A tyrosine near the end of the target chain meets two binder helices at once, amid a largely hydrophobic surface bordered by polar and positively charged residues. The target is FPV230, a putative ankyrin repeat protein from fowlpox virus, and its partner is a 93-residue minibinder.

Target sequence: MENELKLYYAVSSQNENLVIQLLNKGYNPNAINRFKYMIPLHKAVECRNVDITKHLLSNGADANVRDFLGLGVFHILSMFSSLPELKDILHNTEGTFVLCKYNYAPLEEDYEVKTLEIARMLFISKANINMTSKLGSTPLHIASKYNNKTMVKFFLERGADINILDSNNNTPLIYAVCSVIRLYLKCY

Starting design: SEFEEYAAQFTYKLIKMIKKKEEEGDMSDEELLEMVKKKAPTPEGFEKFEKDLDEEFKDIDEEELKELKKDPMFRSNVAHLSILFKAIKEQNQ

Here is the predicted structure of the unmutated complex.
């Protein structure tokens, strides 16, 4: 059991050399604990680590692995991860409006470039762009809630289905509008 | 594009409606969601959305909207919503 988590901890620490070493020793990139968290690929995507993501995918990581909330890699990529403490709350709750003030990209210039590079790698690896979470949310729902304009554009250009309803019977558009309007109410 | 204009008019109208309601008390997240659900275009009702928007547009303060369109944040959010409006209409064709 602890051997199954060594790869996750190597990814979490951003130790690319150790990740390569463990993969070469035959550690399973798809090993997950029974609670369906501490998923190596999800952590690499969350951290926007292009090289580690590439190593995992090249060694057979399942691009469609789901966590205990039913979230996949495109859900994770649609969230902003530059605020770790807020990320932990939002990752587990899918909050609707608490994030409207974070609808701007992080200040790091590389963040969008790394996000898009990872998105392309995941798409080439057959990650399901329309994957629904346990709450019925697609990646497009999440990107809309976060006002993540870059990922909304990426998904729509690749044929994401805008008409999928989540468990609240809402399309992604509803959340995008709410996010935009809340910004105006708080800033103006 | 026509979708950018739809998004601009729609956003402007919602801002005005909600600011008016906030003078009467803070709007809850649930109230906002319900208002947006009633006004936003649906795949089945995009033609009705277009017609309703055109009729309500006749009462808009066009100078106020023109000034709002100068705001880079407004333009960015309008462009964002226009992509979504376009997708809704096109995926129902």
């Amino acid at each position: 059991m602890e051997n199954e988590l060594k790869l996750y901890y190597a990814v979490s620490s951003q130790n690319e050399n150790l990740v390569i070493q463990l993969l070469n020793k035959g550690y399973n990139p798809n090993a997950i604990n029974r609670f369906k968290y501490m998923i190596p690929l999800h952590k690499a995507v969350e951290c926007r680590n292009v090289d580690i993501t590439k190593h995992l995918l090249s060694n057979g990581a399942d691009a469609n692995v789901r966590d205990f909330l039913g979230l996949g890699v495109f859900h994770i990529l649609s969230m902003f991860s530059s605020l770790p403490e807020l990320k932990d709350i939002l990752h587990n709750t899918e909050g609707t409006f608490v994030l409207c003030k974070y609808n701007y990209a992080p200040l790091e210039e590389d963040y969008e470039v790394k996000t898009l590079e990872i998105a392309r790698m995941l798409f080439i690896s057959k990650a399901n762009i329309n994957m629904t979470s346990k709450l019925g949310s697609t990646p497009l729902h999440i990107a809309s809630k976060y006002n993540n304009k870059t990922m909304v554009k990426f998904f729509l250009e690749r044929g994401a289905d805008i008409n999928i309803l989540d468990s609240n019977n809402n399309t992604p558009l509803i959340y995008a509008v709410c996010s935009v309007i809340r910004l105006y109410l708080k800033c103006y | 594009s026509e979708f950018e204009e739809y998004a601009a008019q729609f956003t402007y109208k919602l801002i005005k409606m909600i600011k008016k309601k906030e003078e009467e008390g803070d709007m809850s997240d649930e109230e906002l969601l319900e208002m947006v659900k009633k006004k936003a275009p649906t795949p089945e009702g995009f033609e009705k959305f277009e017609k309703d928007l055109d009729e309500e547009f006749k009462d808009i303060d066009e100078e106020e909207l023109k000034e709002l369109k100068k705001d880079p944040m407004f333009r960015s959010n309008v462009a964002h919503l226009s992509i979504l409006f376009k997708a809704i209409k096109e995926q129902n064709q």

All structures and outcomes here are computed predictions, not laboratory measurements. Each candidate is compared with the working design, the best so far.

## Candidate 1: L33I and S76D

If the binder is given L33I and S76D, it will likely bind the target better. In helix 5, S76 only grazes target K149, whereas D76 rests against it and forms a salt bridge. In helix 2, I33 keeps leucine's contact with target C178 but loses I174. The charge pair is a plausible source of the gain, although neither mutation is tested alone. Both are carried forward.

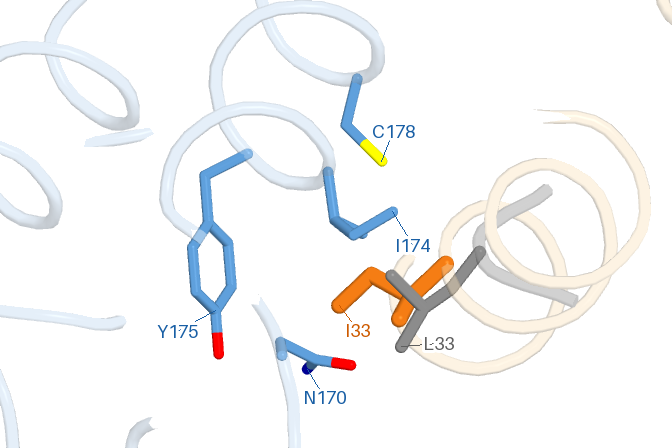
L33I near target N170, I174, Y175 and C178, with the old side chain gray, the new one orange and target residues blue. Each close-up shows one of several predicted models, with close polar atoms joined by dashes; only those that persist from model to model count as bonds in the text.

## Candidate 2: E22N, L32F and I88L

Predicted affinity for the E22N, L32F and I88L variant goes up. The larger F32 retains target C178 and R182 and also reaches I181. N22 gives up a salt bridge to target R182, while L88 keeps target I162 but loses L173. Better hydrophobic packing by the ring may outweigh these losses, but the effects cannot be separated. All three join the working design.

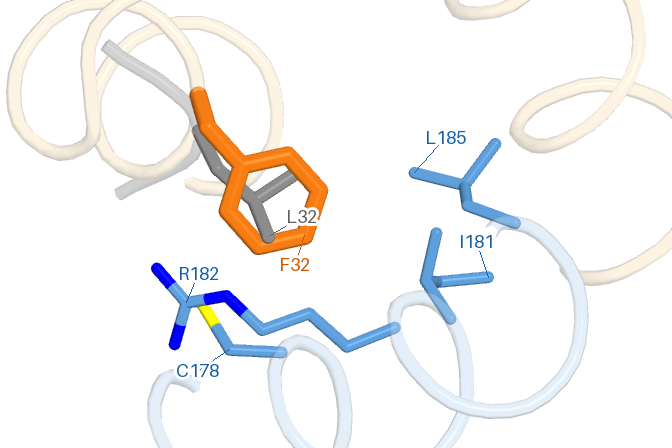
L32F beside target C178, I181, R182 and L185.

## Candidate 3: K19I

K19I is expected to weaken the complex. In helix 1, the long lysine lies against target L185, which the shorter, branched isoleucine scarcely reaches. The salt bridge from binder D29 to target R182 also disappears. Reach may matter more than hydrophobicity here, and K19 stays.

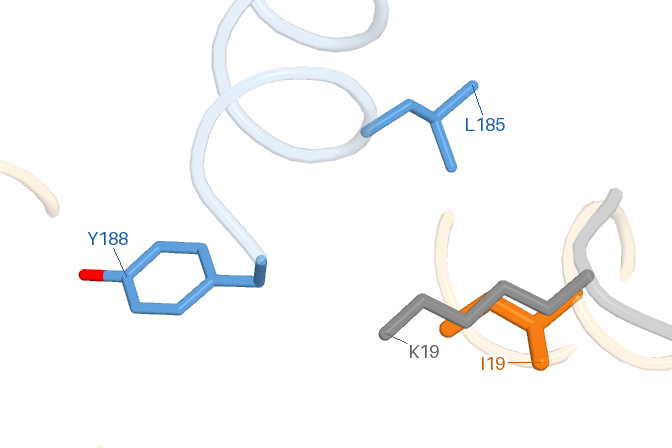
K19I with target L185 and Y188.

## Candidate 4: A79E

Taken on its own, A79E appears to favor binding in the prediction. Alanine at this helix 5 position has no lasting contact, but glutamate extends to target K149, where its negative charge probably suits the surroundings. The binder also shifts: its helix 1 gains contacts with target V177, V180 and Y188, while its D29 and F32 let go of target R182. The benefit may therefore be spread across the interface. E79 is kept.

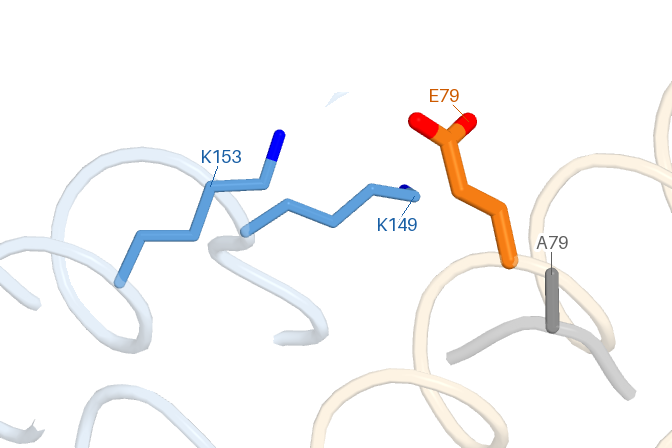
A79E with target K149 and K153.

## Candidate 5: P41L and P43L

Given P41L and P43L, the binder will likely bind about as well as before. In the loop, L41 settles against target N169, which proline only brushes. In helix 3, L43 loosens proline's contacts with target N163 and T171. Gain and loss may cancel, and both prolines remain.

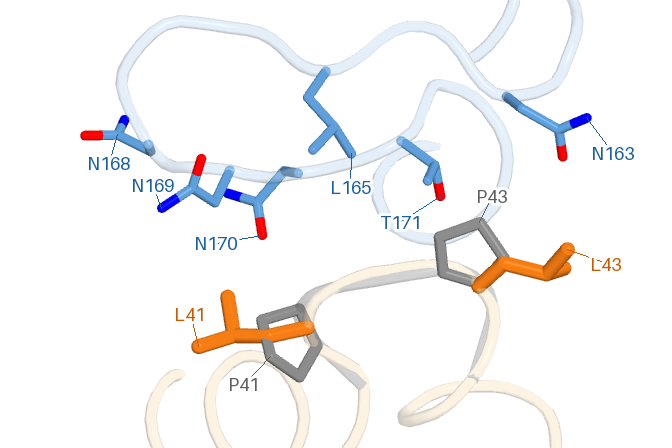
P41L and P43L among target N163, L165, N168, N169, N170 and T171.

## Candidate 6: D29W

Predicted affinity for the D29W variant goes down. Like aspartate, tryptophan in helix 2 touches target L185, and it adds T93. However, binder K21 and I33 both lose target L185, suggesting that the bulky ring disturbs the packing around it. D29 stays.

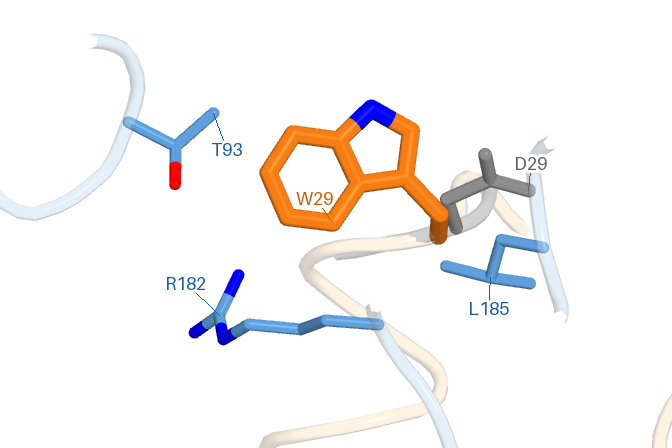
D29W with target T93, R182 and L185.

## Candidate 7: P41G, M73L and H80W

Together, P41G, M73L and H80W are expected to weaken the complex. G41 gains backbone hydrogen bonding to target T171. L73 retains target Y184 but loses methionine's contacts with L83 and L183. W80 keeps a hydrogen bond to target N147 and spreads onto N148, V152 and A176, while losing the bond to the S144 backbone. Either helix 5 mutation could be responsible, through lost reach or added bulk. None of the three is kept.

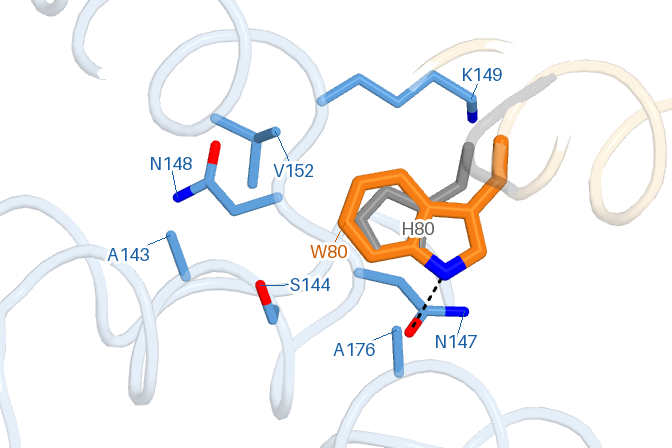
H80W among target A143, S144, N147, N148, K149, V152 and A176.

## Candidate 8: N77W

By itself, N77W appears neutral for predicted binding. Asparagine in helix 5 hydrogen-bonds to target N147 and touches V180. Tryptophan gives up that bond, keeps target V180 and adds L183, Y184 and Y188. Meanwhile binder I15 and K19 lose target Y188, so the ring seems to trade one set of contacts for another. N77 remains.

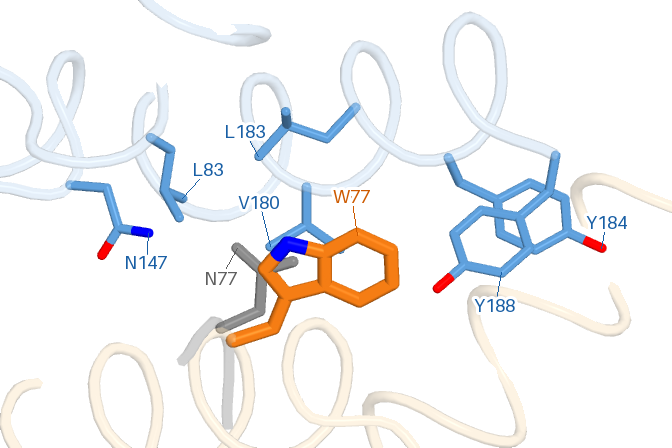
N77W with target L83, N147, V180, L183, Y184 and Y188.

## Candidate 9: V36K

With V36K, the binder will likely bind slightly worse. Valine in helix 2 sits against target I181, whereas lysine finds no stable partner. A flexible, charged side chain is probably a poor match for this hydrophobic patch, and V36 is retained.

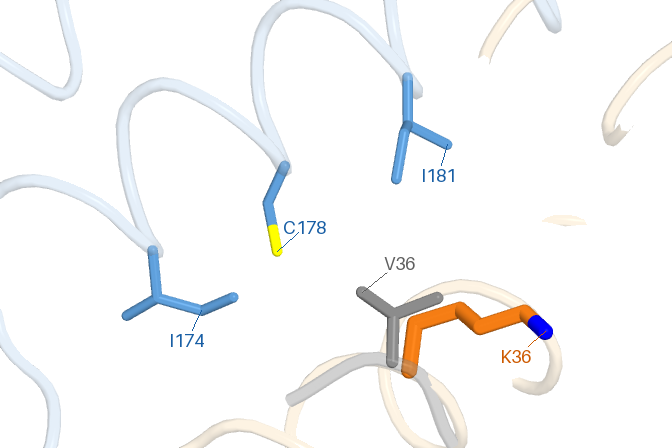
V36K near target I174, C178 and I181.

## Candidate 10: E30D and P41G

Predicted affinity for the E30D and P41G variant stays about the same. Aspartate is one carbon shorter than glutamate, and the salt bridge from helix 2 to target R182 is lost. Glycine, which has the backbone NH that proline lacks, again hydrogen-bonds to target T171. The effects may offset each other or both be small. Neither mutation is adopted.

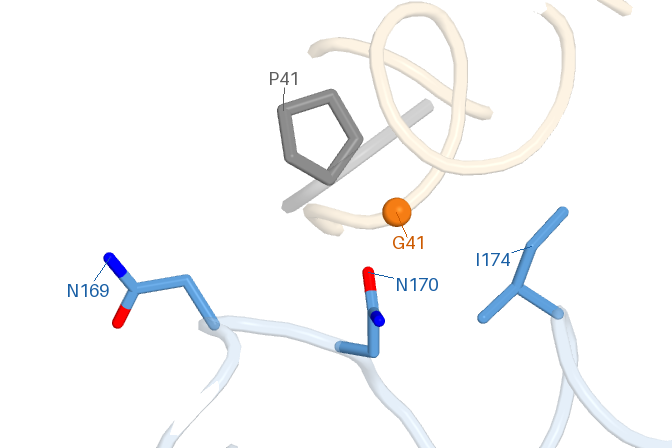
P41G near target N169, N170 and I174.

## Candidate 11: E24P and P41G

E24P with P41G is expected to leave the strength of the complex essentially unchanged. Position 24 in helix 1 makes no persistent target contact with either side chain. G41 once more bonds to target T171, but binder A40 loses target I174, as in both earlier glycine variants. The loop may simply be exchanging contacts, and the working design stands.

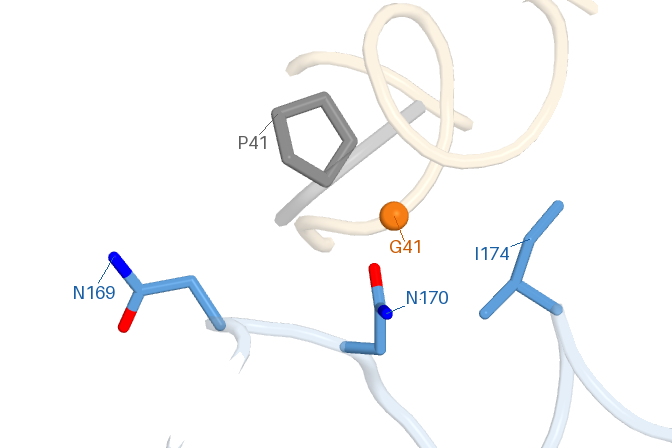
P41G with target N169, N170 and I174.

## Candidate 12: H80L

Taken alone, H80L appears neutral for modelled binding. Histidine hydrogen-bonds to target N147 and the S144 backbone. Leucine can make neither bond, yet it still lies against target N147 and K149 and adds A176. Nonpolar packing seems able to replace the polar bonds, so the lost S144 bond alone is unlikely to explain candidate 7. H80 stays.

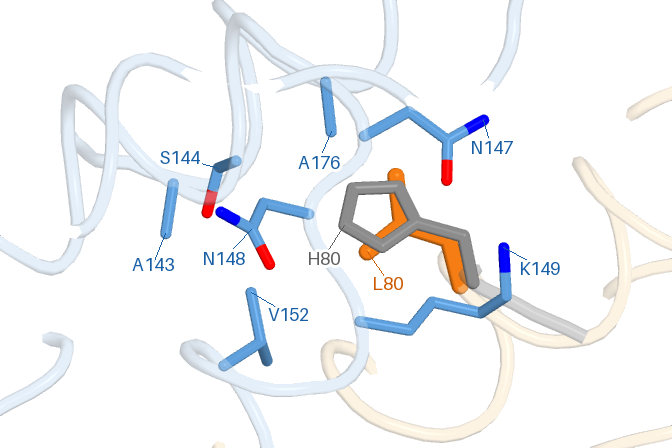
H80L among target A143, S144, N147, N148, K149, V152 and A176.

## Candidate 13: E79D

If the binder is given E79D, it will likely bind no differently. The shorter aspartate still touches target K149 and carries the same charge, which suggests that either acid serves here. The working design keeps E79.

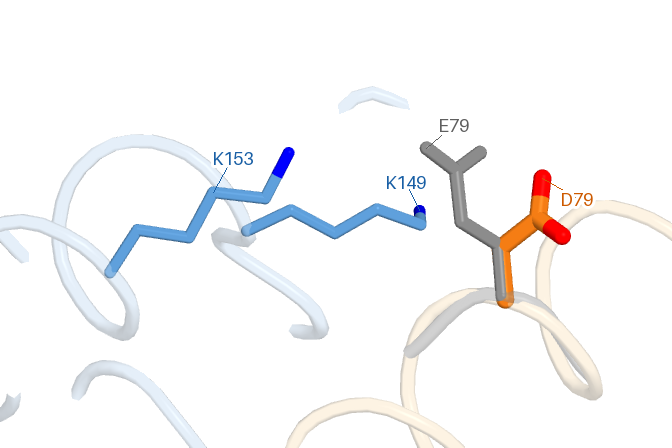
E79D with target K149 and K153.

## Candidate 14: T42S

Predicted affinity for the T42S variant goes down slightly. Threonine in the loop only skims target N169 and T171, and serine holds no contact, which hardly explains the decline. Farther away, binder L14 loses target V177 and V180 while other contacts form, so the effect may be indirect. T42 is retained.

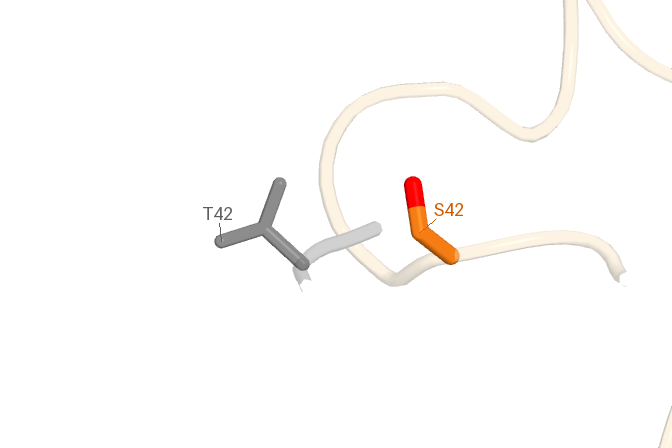
T42S with the old binder overlaid on the new pose and no target residue near enough to draw.

## What the target wants

The best design overall is candidate 4, which carries E22N, L32F, L33I, S76D, A79E and I88L. It ranks far above the start, and its interface is predicted with confidence.

Final design: SEFEEYAAQFTYKLIKMIKKKNEEGDMSDEEFIEMVKKKAPTPEGFEKFEKDLDEEFKDIDEEELKELKKDPMFRDNVEHLSILFKALKEQNQ

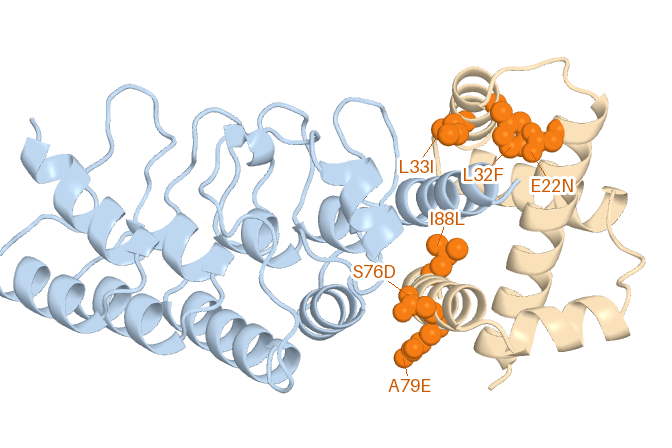
The whole final complex, with the target pale blue, the binder pale orange and side chains that differ from the start as orange spheres.

The predictions favor hydrophobic cover along the target from L173 to Y188. Binder L14, I15 and I18 supply it from helix 1, F32, I33 and V36 from helix 2, F46 from helix 3, and M73, L81, L84 and F85 from helix 5. Beside target K149, they favor acidic side chains: either acid at binder position 79, and probably aspartate at 76. Binder position 80 accepts histidine or leucine.

On the binder, the predictions disfavor isoleucine in place of the long K19, tryptophan at 29, and the combination of G41, L73 and W80. Lysine at 36 and serine at 42 carry smaller penalties. Extra bulk is no reliable route to higher predicted affinity, since each tryptophan tried touches more of the target without yielding a better candidate.